Researcher: The target is the phosphatase YbjI, or the portion of it with this sequence: MREQDIRFVVASGNQYYQLISFFPEVANEIAFVAENGGWVVNAGDDVFNCQMPKDHFHAVIDFLQTLPEIEIIACGKRSAYTLNRYHDELKAVAAKYYHRLELVDDFNNLDDAILSLALTCPII

The starting design is an 87-residue minibinder: DYSRRLWVKLSPVRDANGKLKESILAVYSGGKNPVEVIVPASEDFSVELRRTKDGTSLIFRLGKDVVTITVDKNGKVTKSLRERPSQ

The predicted pose of the binder on its target:
């Protein structure tokens, strides 16, 4: 819906697919600034996204995976991705915030544009 | 207790020419509002995890800048200011 200008904007750090689930009646009529500005969708039209370069993404992932206490969620445009081998507690937390979430065996060859990374480690 | 974990979101930011302008690091502990750090764009990027007697640290190296995020045993998050490398 457009009433002369973009008048309704939802801005959040959350995944685009989660945000639209909160506004099912008007999702195709308003604007979303998802992923802390990493993805802008206006009335269903993909306007902007900020992608990690593929070589940079893989270098960061390769380095982080040398740290066994770290668990990673790759936050992509089509979906979020995390590993089958990670703790079930991670998968449960991830499902709360990522309405599109795929469990994969590795982060290699993801057919997606990666917008950000989330990582977690024990405080201990 | 899985709820006692440090969560960090790393988001690249590009300028109008598509160049990496800065990175936003958002650190979440215990479900509180995140501690955010904005660092300048860098060609070099690395992350180290260090565990000390008093807590856990993530050390981000972004070119000449070093940002250390430390979470103590009680969940308190602190950040260290940027350090100039000795090079």
């Amino acid at each position: 819906m457009r009433e002369q200008d973009i008048r309704f904007v939802v801005a959040s750090g959350n995944q685009y697919y989660q945000l639209i689930s909160f506004f099912p009646e008007v999702a195709n009529e308003i604007a979303f600034v998802a992923e802390n500005g990493g993805w802008v969708v206006n009335a269903g039209d993909d306007v902007f996204n900020c992608q990690m370069p593929k070589d940079h993404f893989h270098a960061v992932i390769d380095f982080l995976q040398t740290l066994p206490e770290i668990e990673i969620i790759a936050c992509g445009k089509r979906s979020a991705y995390t590993l089958n081998r990670y703790h079930d507690e991670l998968k449960a937390v991830a499902a709360k915030y990522y309405h599109r979430l795929e469990l994969v065996d590795d982060f290699n060859n993801l057919d997606d544009a990666i917008l950000s990374l989330a990582l977690t480690c024990p405080i201990i | 207790d899985y709820s006692r974990r440090l969560w960090v979101k790393l988001s690249p930011v590009r300028d109008a020419n598509g160049k990496l302008k800065e990175s936003i690091l958002a650190v979440y502990s215990g479900g509180k509002n995140p501690v955010e750090v904005i660092v300048p764009a860098s060609e070099d990027f690395s992350v180290e995890l260090r565990r000390t007697k008093d807590g856990t640290s993530l050390i981000f190296r972004l070119g000449k800048d070093v940002v250390t995020i430390t979470v103590d045993k009680n969940g308190k998050v602190t950040k260290s200011l940027r350090e100039r490398p000795s090079q």

Where does it sit?

Modeller: Its first strand pairs with the target's strand around Leu117 to Cys121, while other binder side chains reach neighbouring helices and loops. Every structure and binding effect discussed here is computed, not measured. Each variant is compared with the reference, the best design so far.

Researcher: Binder Glu48, in strand 4, has no lasting contact with the target. Summarise the binding consequence of E48V.

Modeller: Predicted binding is unaltered, so the reference stays. Valine makes no lasting contact either, which may explain the indifference, although binder Phe45 now rests against target Leu64.

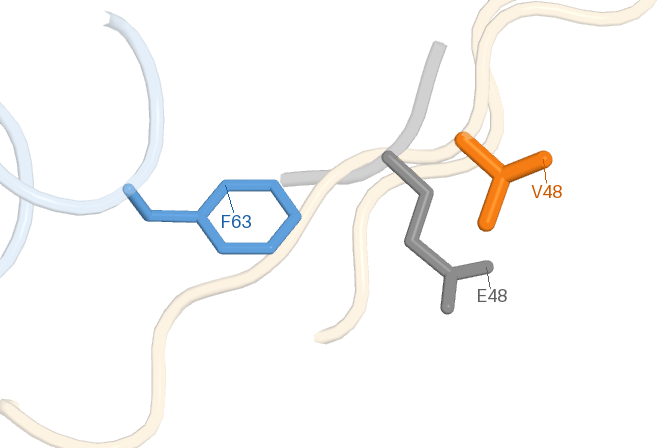
E48V near target Phe63, with the old side chain gray, the new one orange and the target blue. Dashes in these pictures mark polar contacts in a single prediction; the discussion ignores those that don't recur across predictions.

Researcher: Binder Arg4, in the loop before strand 1, pairs backbone to backbone with target Ile123. I'm worried R4N might wreck binding. Should I be?

Modeller: No, it is predicted to enhance binding greatly, and this becomes the reference. Asparagine keeps the pairing and adds a hydrogen bond to the backbone of Ile123, so its short polar side chain probably fastens the end of the paired strands. The binder also gains contacts with target Cys50 and His56.

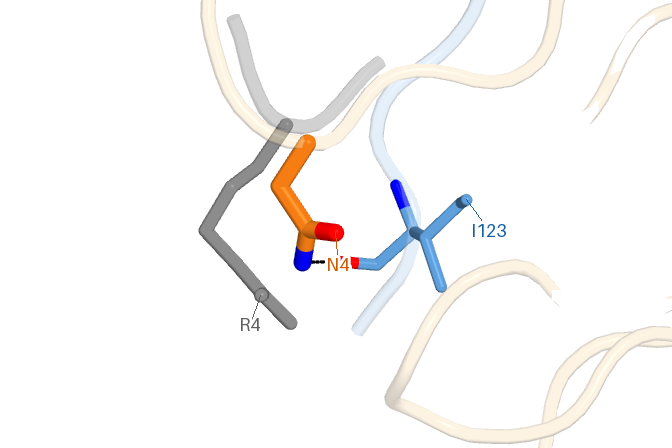
R4N beside target Ile123.

Researcher: Binder loop residue Tyr2 hydrogen-bonds to target Glu71 and touches Glu89 and Leu90. In strand 1, binder Leu10 touches target Val60 and pairs with Leu117; in strand 4, binder Ser46 and Val47 meet target Phe63. Does combining Y2L, L10F, S46V and V47K improve or worsen binding?

Modeller: It worsens predicted binding greatly and is dropped. Leu2 trades the tyrosine's partners for target Tyr97, Phe10 keeps only the backbone pairing, and Lys47 just grazes Phe63, though Val46 adds target Leu64. Lost hydrogen bonding and poorer hydrophobic packing could both contribute, but no mutation is isolated.

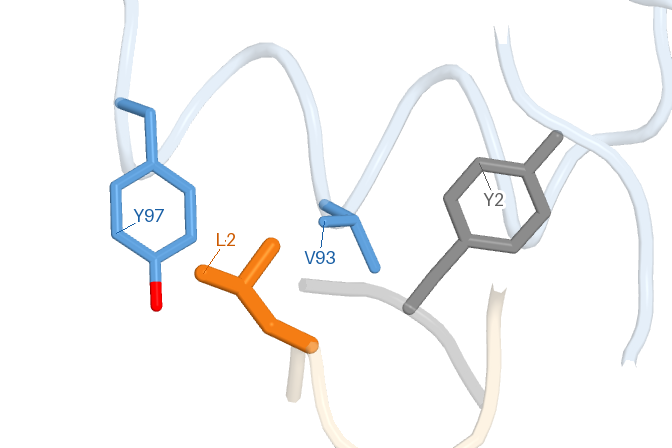
Y2L with target Val93 and Tyr97, the old binder overlaid on the new pose.

Researcher: Binder Glu43, in a loop, lies against target Asp55, another negative charge. What's the binding verdict on E43P?

Modeller: Indifferent: no real predicted change, and the reference stands. Proline removes the charge conflict and touches target His56, but binder Ser23, Ala41 and Ser42 all let go of that histidine. The gains and losses may cancel.

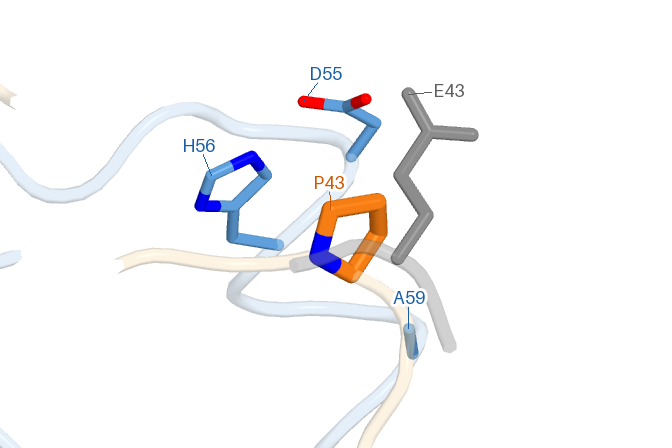
E43P with target Asp55, His56 and Ala59.

Researcher: Binder Gly55, in strand 5, has no regular partner on the target. Give me a call on G55A: keep, cut, or indifferent?

Modeller: Cut; computed binding worsens sharply. Alanine finds no partner either. Elsewhere, binder Val47 gains target Leu64, while contacts with target Val60, Cys50 and His56 are lost. Nothing at the mutated position explains the drop.

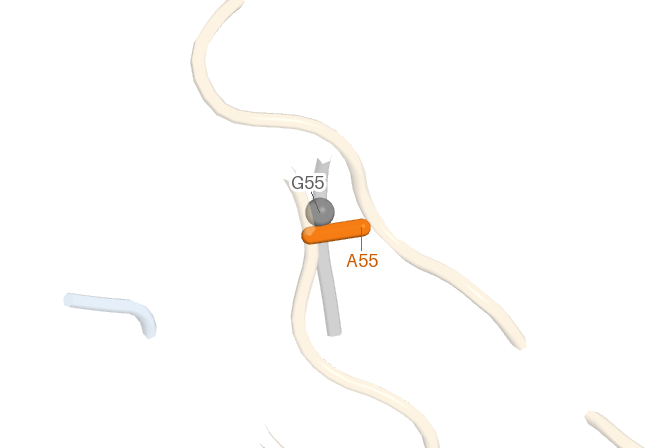
G55A, with no target residue close enough to draw.

Researcher: Asp1, at the binder's amino terminus, doesn't consistently touch the target. After D1G, does the binder hold on more or less avidly?

Modeller: Far less avidly, by prediction, so aspartate stays. Glycine is equally unengaged, and distant contacts shift, with binder Leu10 leaving target Val60 and binder Leu20 leaving target Cys50. The contacts offer no direct cause.

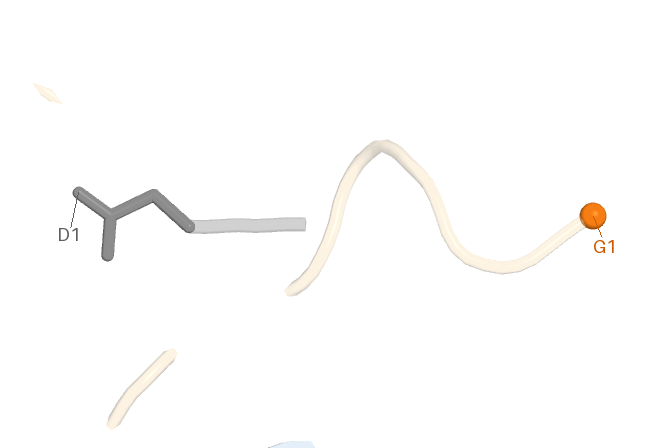
D1G, the old binder overlaid on the new pose, with no target residue close enough to draw.

Researcher: Binder Arg51, in strand 4, forms a salt bridge with target Glu69, hydrogen-bonds to the backbone of Pro122 and leans on Ile124. Summarise the consequence of R51H.

Modeller: Reduced binding is predicted, so the reference is unchanged. Histidine hydrogen-bonds to Glu69 and touches Pro122 and Ile124. Being shorter and mostly uncharged, it probably cannot replace the salt bridge and the bond to the backbone.

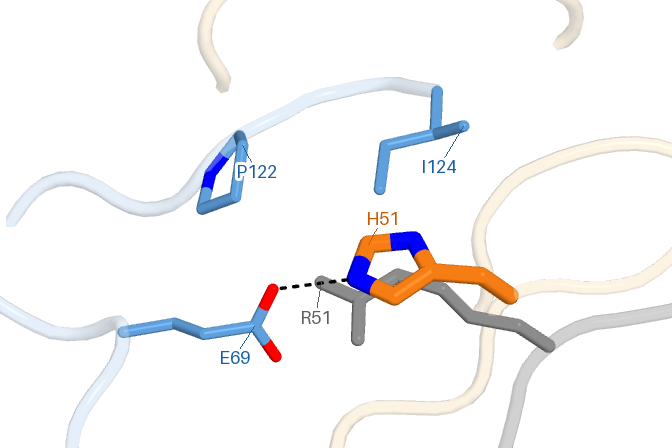
R51H with target Glu69, Pro122 and Ile124.

Researcher: In strand 1, binder Arg5 hydrogen-bonds to target Thr120 and touches Cys121 and Pro122, while binder Pro12 covers target Cys50 to Met52. In strand 4, binder Phe45 meets target Val60, Phe63 and Leu64, and binder Arg51 bridges to target Glu69. Should I worry about combining R5V, P12Y, F45W and R51V?

Modeller: Yes, binding is predicted to worsen severely, and the variant is discarded. The binder cannot be placed reliably, so its new contacts are unknown. Removing polar bonds while enlarging packed side chains may be too disruptive, but the blame can't be apportioned.

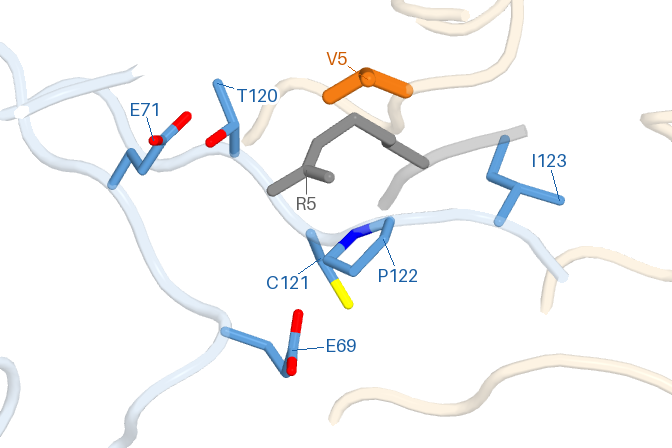
R5V with target Glu69, Glu71 and Thr120 to Ile123.

Researcher: Binder Arg5 holds target Thr120, and binder Leu10 meets target Val60 and Leu117. Further along strand 1, binder Arg14 contacts target Phe48 to Cys50, while binder loop residue Lys73 brushes target Ile123. Can you tell me whether R5E, L10I, R14Y and K73Q together improve or worsen binding?

Modeller: They worsen modelled binding greatly, and none is kept. Glu5 sits near target Glu71 and Glu89, both of which binder Tyr2 releases. Ile10 stays paired and touches target Leu119, Tyr14 retains only Cys50, and Gln73 is disengaged. Charge repulsion is a plausible cause, though not separated from the other mutations.

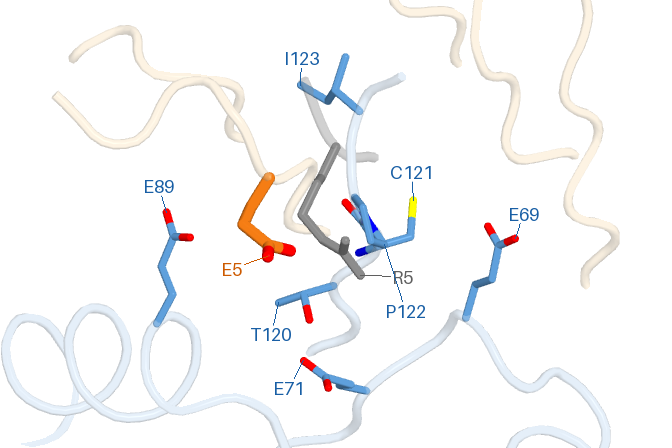
R5E with target Glu69, Glu71, Glu89 and Thr120 to Ile123.

Researcher: Binder Leu49, in strand 4, rests on target Cys121. What's the verdict on L49F?

Modeller: Unfavorable: much weaker predicted binding, so leucine stays. Phenylalanine also reaches target Leu67 and Ile70, but the binder loses contacts with target Ser116, Val60 and Cys50. The larger ring may nudge the rest of the interface out of place.

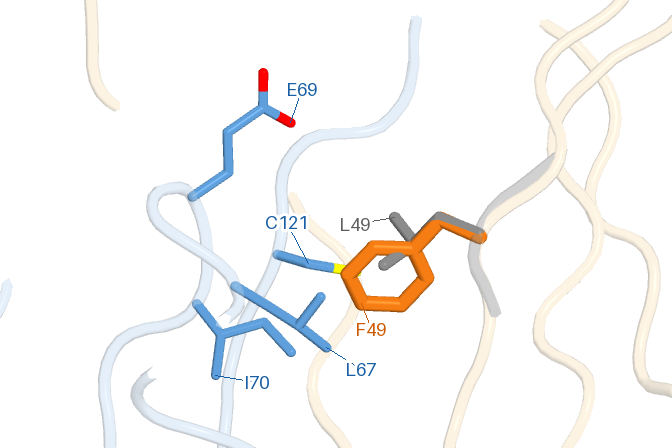
L49F with target Leu67, Glu69, Ile70 and Cys121.

Researcher: Back to binder Arg51, with its links to target Glu69, Pro122 and Ile124. Your call on R51K: keep, cut, or indifferent?

Modeller: Cut; predicted binding falls steeply. Lysine touches Ile124 but here forms neither the salt bridge nor the bond to Pro122, and binder Leu6 loses its bond to target Thr120. Positive charge alone apparently doesn't guarantee the links that arginine's longer, forked side chain makes.

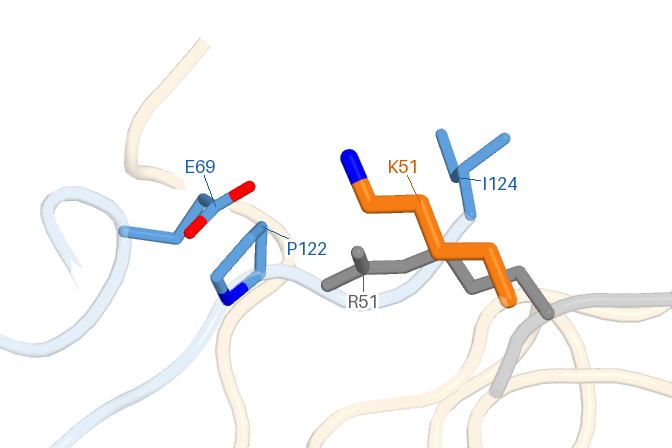
R51K with target Glu69, Pro122 and Ile124.

Researcher: Binder Trp7, in strand 1, nestles against target Ile73, Leu90, Val93 and Thr120. After W7Y, is binding more or less avid?

Modeller: Much less avid, the prediction says, and tryptophan stays. No trustworthy arrangement of the complex emerges. Tyrosine's smaller ring and polar hydroxyl probably suit this largely hydrophobic patch poorly.

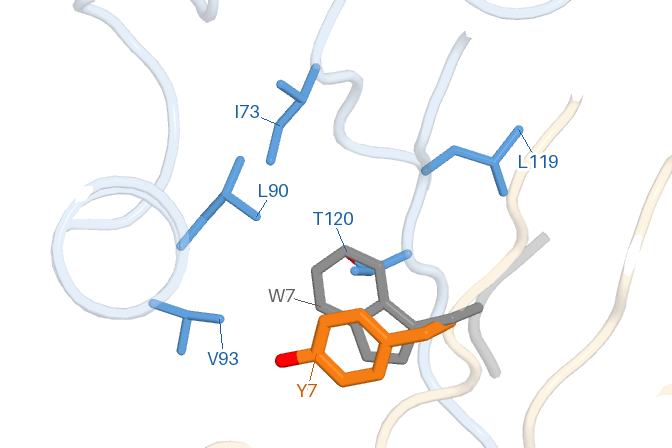
W7Y with target Ile73, Leu90, Val93, Leu119 and Thr120.

Researcher: W7V replaces the same tryptophan, on the same patch, with a small branched side chain. Summarise the consequence.

Modeller: Greatly reduced predicted binding, so it is rejected. Again there is no dependable placement. Taken with tyrosine, this suggests that being aromatic or hydrophobic is not enough without tryptophan's broad surface.

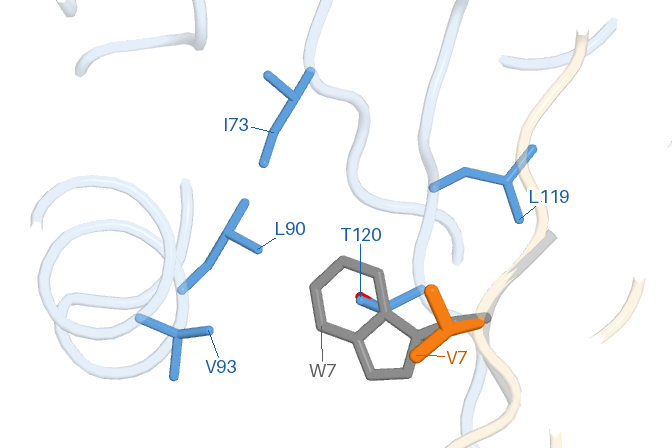
W7V with target Ile73, Leu90, Val93, Leu119 and Thr120.

Researcher: Binder Glu22, in strand 2, makes no sustained target contact. I'm worried E22L might damage binding. Should I be?

Modeller: No, binding is expected to improve, and this is the new reference. Leucine lies against target His56, plausibly giving the ring a nonpolar surface to rest on. Elsewhere the binder gains packing with target Leu119, Ile123 and Leu67 and gives up some contact with Thr120 and Cys121, so the benefit may not be purely local.

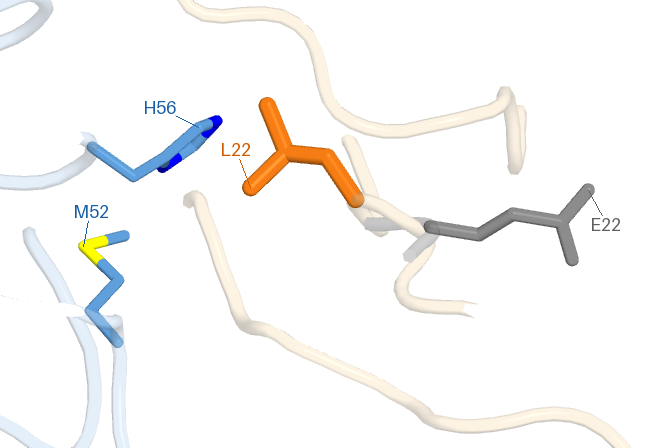
E22L with target Met52 and His56, the old binder overlaid on the new pose.

Researcher: Binder Tyr28, in strand 2, touches target Ile123, and binder Val47 now meets target Phe63, Leu64 and Leu67. Binder Glu43 still faces target Asp55, and binder Gly55 remains unengaged. Does combining Y28K, E43P, V47A and G55A improve or worsen binding?

Modeller: It improves predicted binding, and all four enter the reference. Lys28 still touches Ile123, Pro43 meets target His56, Ala47 keeps only Phe63, and Ala55 has no partner. Binder Thr56 gains a hydrogen bond to the backbone of target Ile124, and binder Phe60 reaches target Leu119. Relieving repulsion may help, but on the earlier reference E43P alone is neutral and G55A alone very harmful. The gain seems to depend on context, and no single mutation earns the credit.

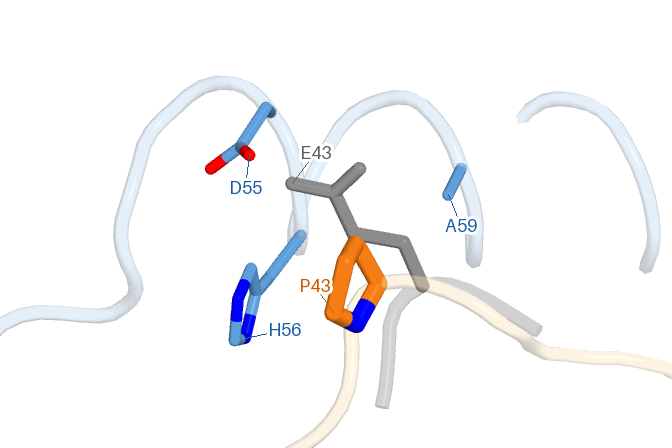
E43P with target Asp55, His56 and Ala59.

Researcher: Binder Leu49 now touches target Glu69 as well as Cys121. What's the verdict on L49V?

Modeller: Indifferent: no real change in computed binding, so the reference holds. Valine keeps only Cys121, which binder Leu6 stops packing against. This position appears to tolerate a smaller aliphatic side chain better than a bulky ring.

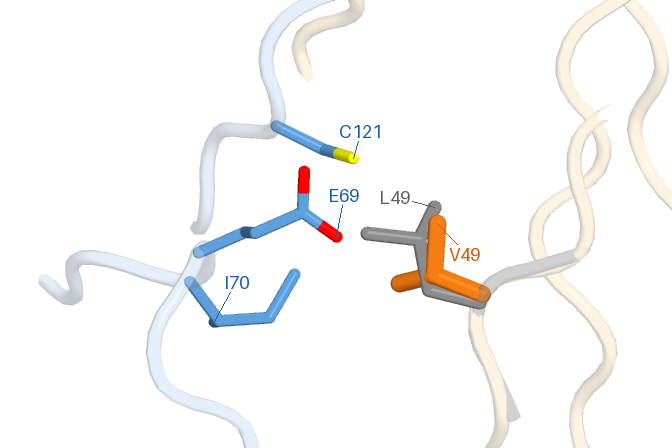
L49V with target Glu69, Ile70 and Cys121.

Researcher: Binder Pro12 covers target Cys50 to Met52 and Leu115. Binder Pro43 and Ala47 touch target His56 and Phe63 respectively, and binder Arg51 holds target Glu69 and Pro122. Give me a call on P12S, P43T, A47V and R51K together: keep, cut, or indifferent?

Modeller: Indifferent; predicted binding is flat, and the reference stays. Ser12 retains Cys50 and Met52, Thr43 adds target Asp55 and Ala59, and Val47 meets Phe63. Lys51 touches Pro122 and this time forms the Glu69 salt bridge, which may be why it is tolerated, although the other mutations could be compensating.

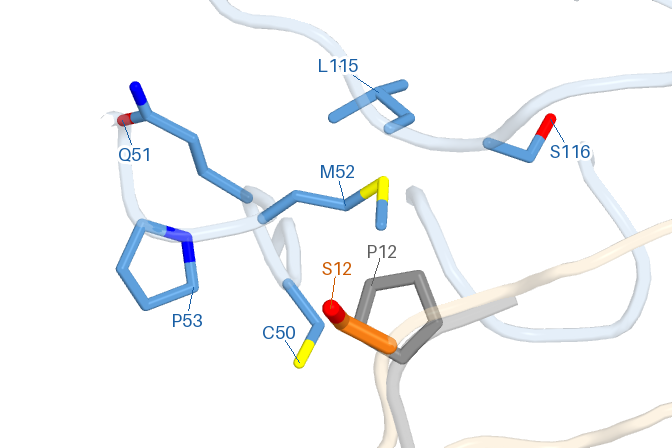
P12S with target Cys50 to Pro53, Leu115 and Ser116.

Researcher: Which design comes out best overall?

Modeller: The one carrying R4N, E22L, Y28K, E43P, V47A and G55A. Its interface is confidently modelled, and its predicted binding is far better than the starting design's. Its sequence is: DYSNRLWVKLSPVRDANGKLKLSILAVKSGGKNPVEVIVPASPDFSAELRRTKDATSLIFRLGKDVVTITVDKNGKVTKSLRERPSQ

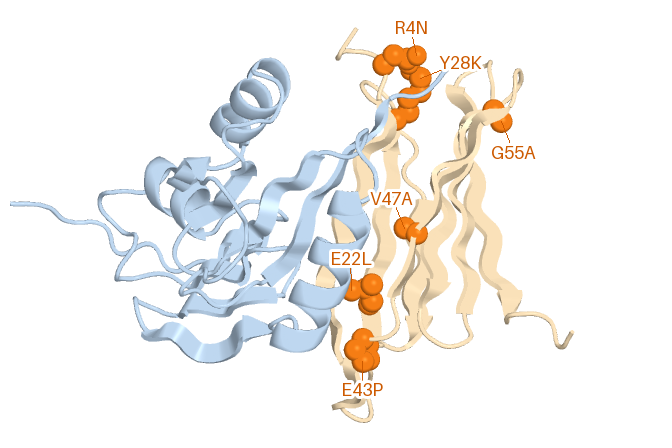
The whole final complex, target pale blue and binder pale orange, with side chains that differ from the start as orange spheres.

Researcher: What does this target want from a binder?

Modeller: The predictions favor a strand whose backbone, at binder Leu6, Val8 and Leu10, pairs with target Cys121, Leu119 and Leu117, with binder Asn4 securing the end at target Ile123. They favor tryptophan at binder position 7, against target Leu90 and Val93, and a salt bridge from position 51 to target Glu69, made most dependably by arginine. Binder position 49 suits leucine or valine.

Leucine is preferred to glutamate at binder position 22, though its contact with target His56 doesn't persist in the final model. Binder Tyr2 and Arg5, near the target's glutamates, and binder Phe45, on its hydrophobic helix face, look worth preserving, but they are only mutated in groups.

The predictions argue against shrinking binder Trp7, putting a bulky ring at position 49, losing that salt bridge and, less certainly, placing an acid at position 5. Even residues away from the interface can matter, and a mutation's effect may change with the sequence around it.